# Designing a minibinder against a poly A polymerase head domain protein

The target was a poly A polymerase head domain-containing protein from Chloroflexota, possibly just one domain of it. Its binding site combined a helical surface, an exposed strand edge and neighbouring loops.

Target sequence: MVNALFDRCLAFLQRRNVEAYVVGGTVRDRLLGRAITDLDLAVPRDALKVSRELADELGGAFYTLDVERETGRVVLPDHTVVDVARLRGAKSTRWRCARPRSKA

Starting 74-residue minibinder: QSADEFLAQLQRYVPPAAHGELERLVRLRNRILLRDPEGDYDFEIPVVFSDDAEAARRRMRELIREAEEIEAAQ

Co-folded model of the target and the binder:
Amino acid sequence: MVNALFDRCLAFLQRRNVEAYVVGGTVRDRLLGRAITDLDLAVPRDALKVSRELADELGGAFYTLDVERETGRVVLPDHTVVDVARLRGAKSTRWRCARPRSKA
Amino acid sequence: QSADEFLAQLQRYVPPAAHGELERLVRLRNRILLRDPEGDYDFEIPVVFSDDAEAARRRMRELIREAEEIEAAQ
Repeated sequence: MVNALFDRCLAFLQRRNVEAYVVGGTVRDRLLGRAITDLDLAVPRDALKVSRELADELGGAFYTLDVERETGRVVLPDHTVVDVARLRGAKSTRWRCARPRSKA
Repeated sequence: QSADEFLAQLQRYVPPAAHGELERLVRLRNRILLRDPEGDYDFEIPVVFSDDAEAARRRMRELIREAEEIEAAQ
């Protein structure tokens, strides 16, 4: 189910020519072969707008998690969650600022 | 196995010209994570949806360099 949702999200972003990144716990869980319950995405700009538009595409509810960090959440009817956050600075080493961005 | 499935999924969306860099990035991050599964890593993998494959490759090369630094410190 979440793999199909992943493809829907990416296809939507691709159709809209939105530069996007898979991030956080989604990457960790996919690499470790764990069951994915949520999707974490990042975009370089307009993350709340992208999140709202994605909610409309998926038939989910849109929530603002953090205005300053531009993090939106889409909650689907089956309770699956998609987070869309603003991509942080590309030149910094995000590992040194190792604050969890995922739900776990 | 799971990293291979993830790579194949991403390759459906990432421009073919960037697939070499994508594979290297995925494999490096997998190696880092398997060596330290409890580590607090904030991974980013570009899934570029623009026609600019060279920008995607450049961004992946930046992330590869960062991952190489982390692996060297392990």

The binder's first helix lay against target Phe6, Asp7 and Leu10, and its second against target Arg28, Leu31 and Leu32. Its strand paired with target Ala20 to Val22, while its third helix reached target Tyr21 and Trp95. All structures and binding effects here are a model's plausible estimates, not measurements.

## 1. Y13L and F43W

This variant was predicted to be neutral, so the starting design remained the parent sequence. In the first helix, Leu13 gave up tyrosine's hydrogen bonds to target Asp7 and Gln14 but packed against target Phe6 and Leu10, perhaps in compensation. In the loop, Trp43 kept the backbone bond to target Gly24 and contact with Val27, while losing Trp95.

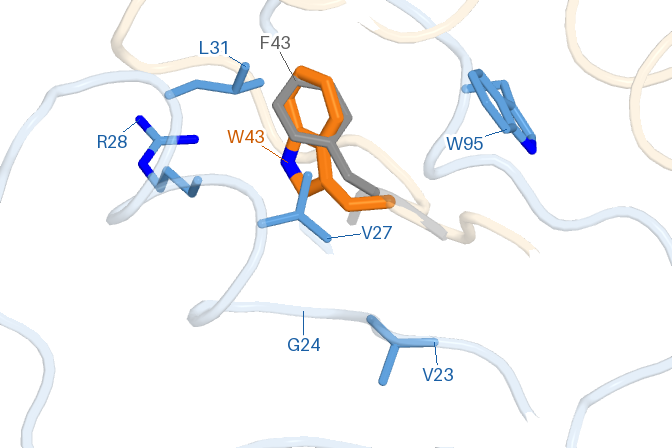
F43W, with the old side chain gray, the new one orange, and target residues including Gly24, Val27 and Trp95 blue. The close-ups each come from a single predicted structure, whose polar contacts are dashed; a bond that most other predictions lack is treated as absent in the text.

## 2. R29Q and G39R

Together these mutations were predicted to be beneficial, and both entered the parent sequence. Position 29, in the second helix, only grazed the target before and after. Loop residue Arg39 retained glycine's backbone hydrogen bond to target Arg28, and binder Phe43 lost contact with target Trp95. These contacts did not explain the gain.

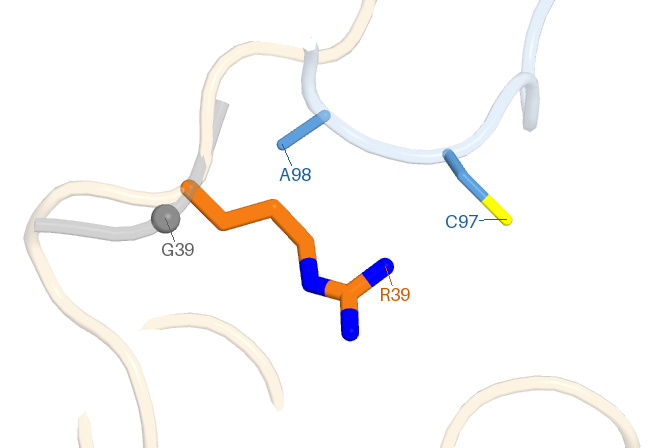
G39R beside target Cys97 and Ala98.

## 3. F6Q and F49H

The prediction was strongly deleterious, and the pair was discarded. In the first helix, binder Phe6 had nestled among target Phe6, Val27, Arg30 and Leu31, whereas glutamine only brushed Arg30. Loop position 49 stayed marginal. Placing a polar amide on a largely hydrophobic patch was the likelier cause, though it was not tested alone.

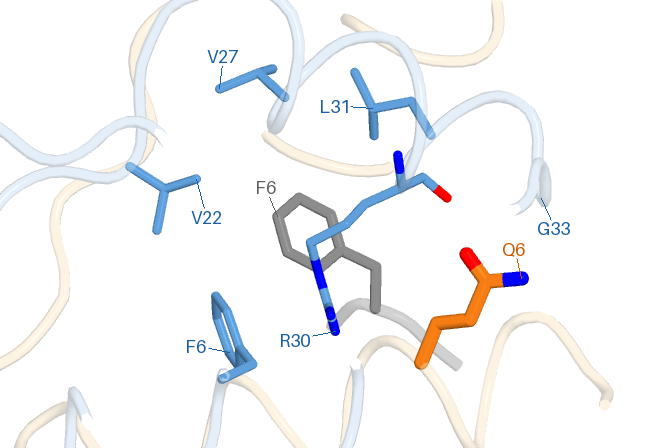
F6Q among target Phe6, Val27, Arg30 and Leu31.

## 4. Q29L and D40E

Predicted to be neutral, this variant left the parent sequence unchanged. Leu29 remained peripheral. In the loop, Asp40 had hardly reached the target, while the longer glutamate met target Ala98 and formed a salt bridge with Arg101. Exposed charge pairs often add little because water competes for them.

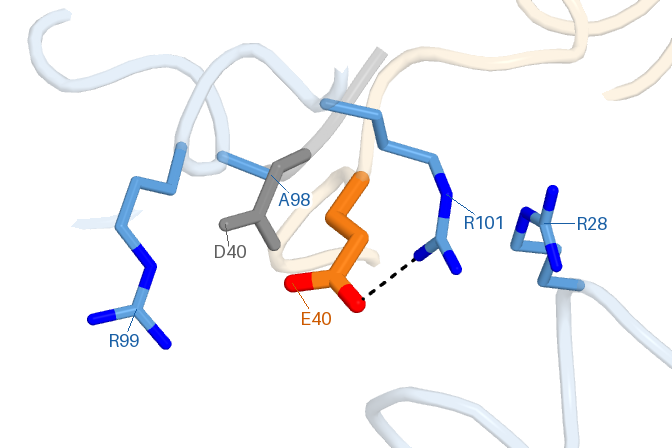
D40E near target Arg28, Ala98 and Arg101.

## 5. L33R and E38T

These mutations were predicted to be deleterious and were dropped. Leu33, in the second helix, had rested against target Arg28, Leu31 and Leu32. Arginine lost the Leu31 contact and brought a positive charge close to Arg28, suggesting repulsion. At loop position 38, threonine lost only a faint contact with target Arg101.

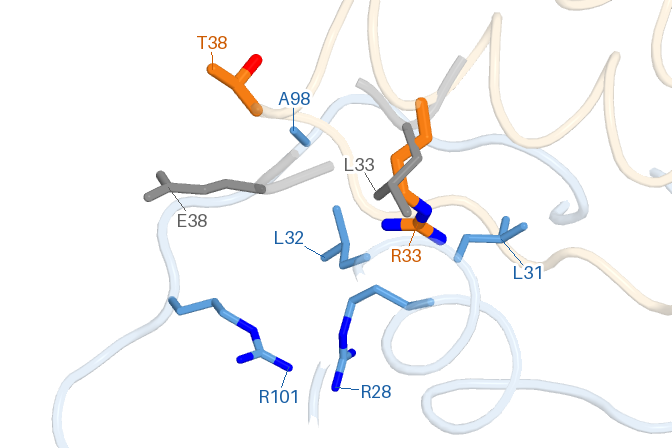
L33R and E38T with target Arg28, Leu31, Leu32 and Arg101.

## 6. V47P and F49V

A deleterious prediction ruled this pair out. Strand residue Val47 had packed against target Leu10 and Val22 and hydrogen-bonded to the backbone of Ala20. Proline, which has no amide hydrogen, exchanged these for contact with target Tyr21, plausibly weakening the strand pairing. Val49 settled against target Glu19, which phenylalanine had only skimmed.

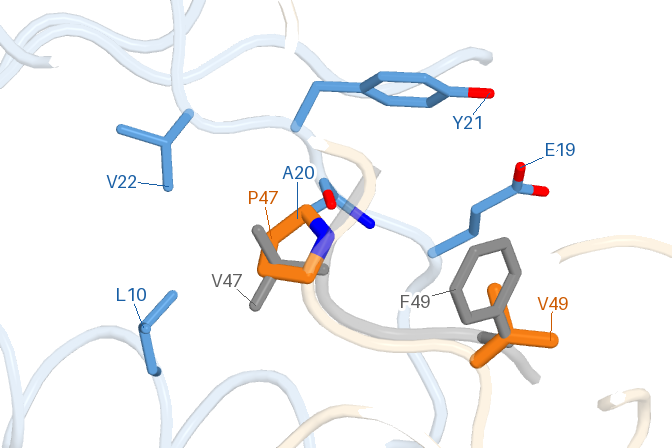
V47P and F49V beside target Leu10 and Glu19 to Val22.

## 7. F6M and L34M

The predicted effect was neutral, and neither mutation was kept. Met6 lost contact with target Phe6 but still covered Val27, Arg30 and Leu31, suggesting that a flexible hydrophobic chain could stand in for the ring. Position 34, in the second helix, stayed at the fringe near target Leu32.

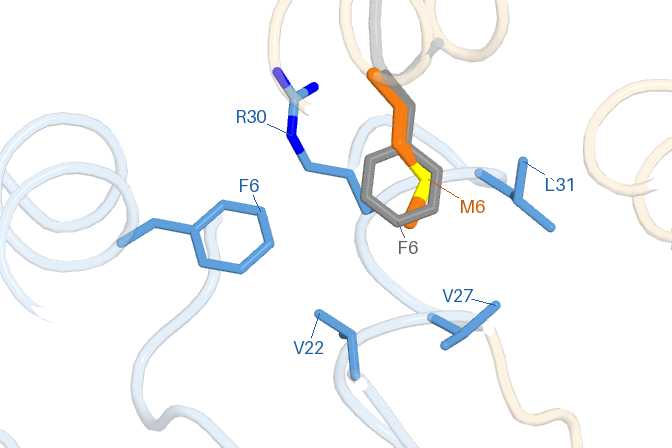
F6M among target Phe6, Val27, Arg30 and Leu31.

## 8. E44K and I70A

This pair was also predicted to be neutral and was not adopted. Despite the charge reversal, strand residue 44 still lay against target Val23 and now met Leu87, probably through its aliphatic stem. In the third helix, Ala70 lost isoleucine's contact with target Trp95, which therefore seemed dispensable.

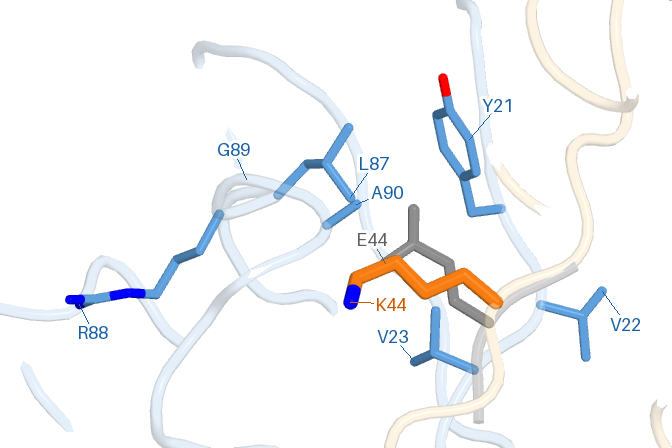
E44K near target Tyr21, Val23 and Leu87.

## 9. D40S and R59W

The variant was predicted to be deleterious, so the parent sequence stood. In the third helix, Arg59 had contacted target Tyr21 and Ala90, and tryptophan kept only Ala90. Ser40 packed against target Arg28 but removed a negative charge near several target arginines. Either the bulky ring or the lost charge could have been responsible.

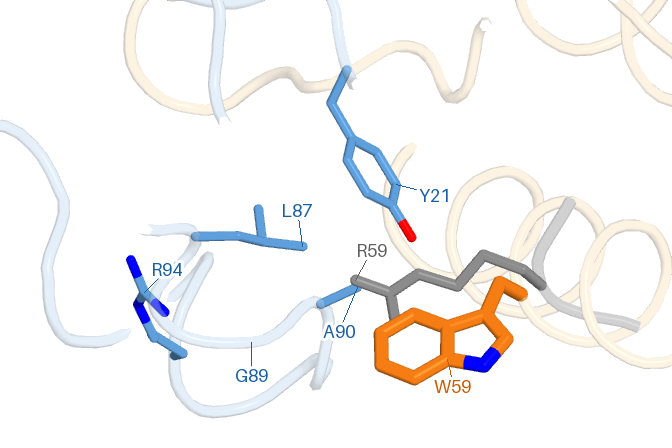
R59W near target Tyr21, Leu87 and Ala90.

## 10. N30P and F43M

These mutations were predicted to be strongly deleterious and were rejected. Binder Asn30 had touched target Leu31, while Phe43 had engaged target Gly24 and Val27. The variant could not be placed reliably, leaving its contacts unknown. Proline may have disrupted the second helix, although methionine could also have contributed.

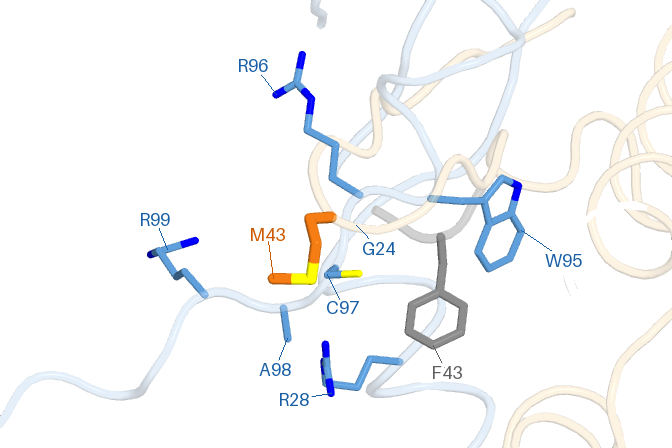
F43M, overlaid on the parent's pose, with target Gly24, Arg28 and Trp95.

## 11. V47Y and F49Y

Here the prediction was deleterious, and both tyrosines were set aside. Tyr47 preserved the backbone bond to target Ala20, but its packing shifted from target Leu10 and Val22 to Leu13 and Ala20. Binder Val48 lost its own backbone bond to Ala20, suggesting that the larger neighbour disturbed the strand. Tyr49 lay against target Val18 and Glu19.

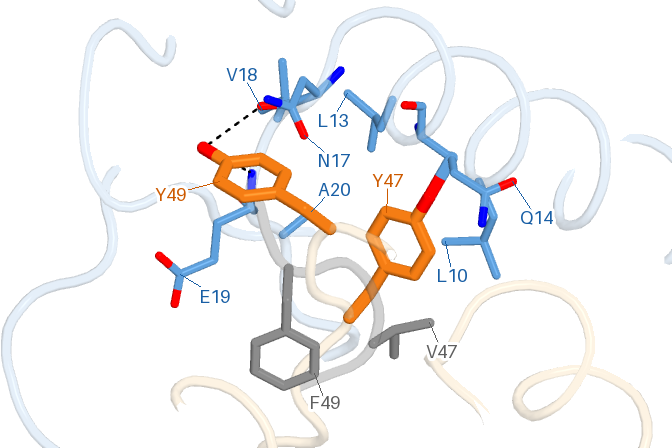
V47Y and F49Y with target Leu10, Leu13, Val18, Glu19 and Ala20.

## 12. S2P and E66Q

With a neutral prediction, this variant did not replace the parent sequence. At the start of the first helix, where proline is usually tolerated, Pro2 traded serine's hydrogen bond to the target Leu31 backbone for packing against Leu32 and Gly33. Position 66, in the third helix, remained scarcely in touch with target Ala90.

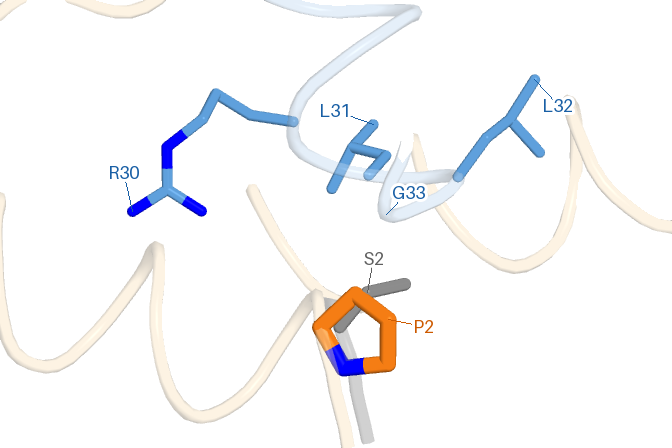
S2P beside target Arg30 to Gly33.

## 13. S50G and R59K

The combination was predicted to be beneficial and was carried into the parent sequence. Loop position 50 still only grazed target Asn17, and Lys59 reduced arginine's packing against target Tyr21 and Ala90 to a light touch on Tyr21. Meanwhile, binder Phe49 gained contact with target Tyr21, and binder Phe43 with target Arg28. A more flexible loop or a slimmer residue 59 may have let Phe49 settle in.

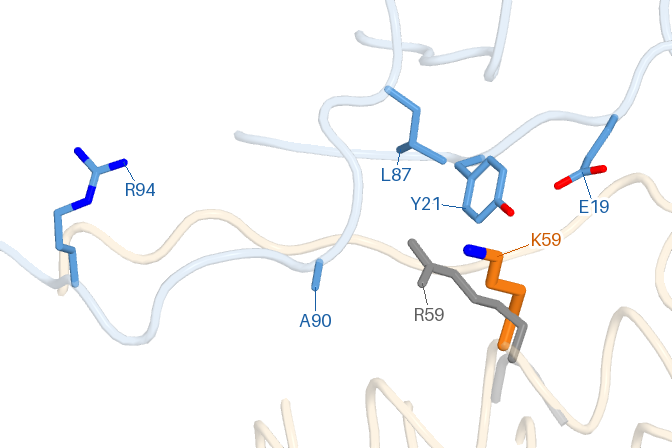
R59K near target Glu19, Tyr21 and Ala90.

## 14. N30A and L33I

Against the new parent sequence, these mutations were predicted to be neutral and were not retained. Ala30 still touched target Leu31, and Ile33 kept leucine's partners, target Arg28, Leu31 and Leu32. Binder Phe6 and Phe43 lost contact with target Val27 at no evident net cost.

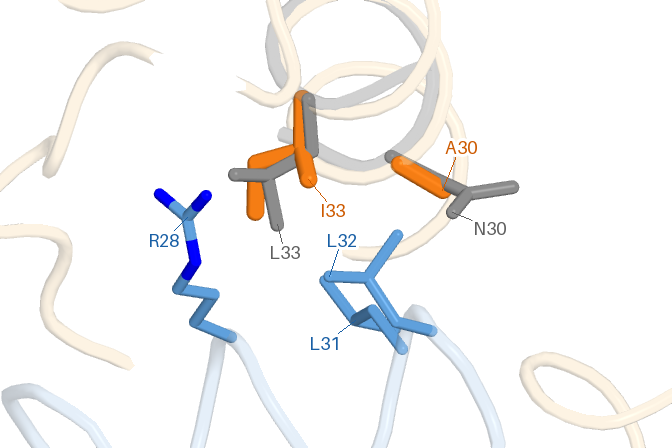
L33I and N30A against target Arg28, Leu31 and Leu32.

## 15. N30L and V47L

The two leucines were predicted to be deleterious and were dropped. Leu30 kept contact with target Leu31, and Leu47 with target Leu10, Ala20 and Val22. Elsewhere, binder Tyr13, Phe43 and Glu44 lost contacts with target Gln14, Arg28 and Tyr21, respectively, although binder Asp40 gained a salt bridge to target Arg101. Extra bulk may have shifted the fit, but the cause was unclear.

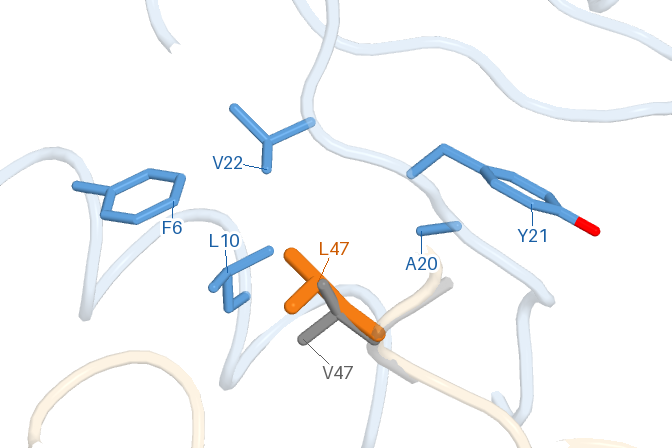
V47L among target Leu10, Ala20 and Val22.

## 16. E38N and F49Y

A deleterious effect was predicted, and the parent sequence stayed. Asn38 lost glutamate's slight contact with target Arg28. Tyr49 hydrogen-bonded to target Glu19 and Tyr21 but no longer packed against Tyr21. The new bonds may not have repaid the lost packing, or the charge at position 38 may have mattered.

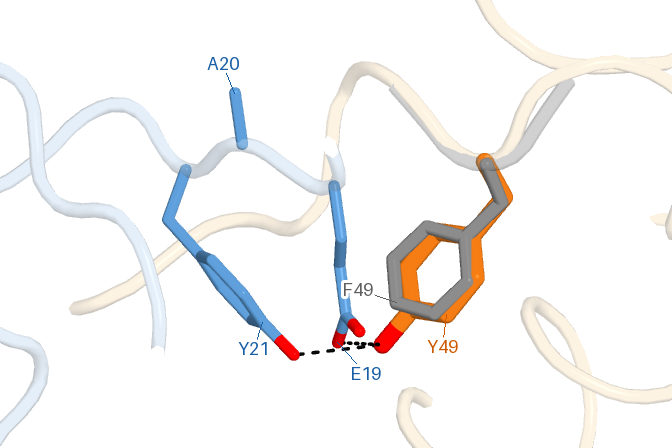
F49Y beside target Glu19, Ala20 and Tyr21.

## What this target wants from a binder

The best design carried R29Q, G39R, S50G and R59K. It was predicted to be far better than the start, with a confidently modelled interface.

Final sequence: QSADEFLAQLQRYVPPAAHGELERLVRLQNRILLRDPERDYDFEIPVVFGDDAEAARRKMRELIREAEEIEAAQ

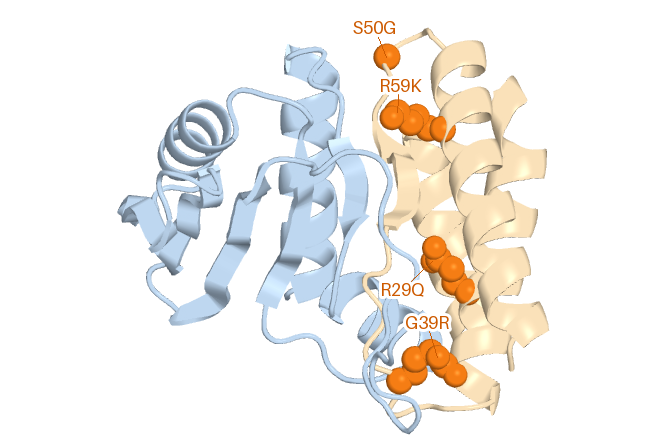
The final complex, with the target pale blue, the binder pale orange and the mutated side chains as orange spheres.

The predictions favored backbone pairing from binder residues 43 to 48 along target Ala20 to Gly24, flanked by hydrophobic packing. They preferred compact valine at binder position 47, against target Leu10 and Val22, and phenylalanine at 49, against target Glu19 and Tyr21. Around target Leu31, they favored phenylalanine or methionine at binder position 6 and leucine or isoleucine at 33. Either phenylalanine or tryptophan served at 43, and glycine at 50 was favored together with lysine at 59.

Because mutations came in pairs, the features to avoid remained inferences: a polar residue at binder position 6, a positive charge at 33, proline at 30 or 47, and added bulk at 47 or 59. Extra hydrogen bonds or salt bridges at the rim did not reliably improve predicted binding.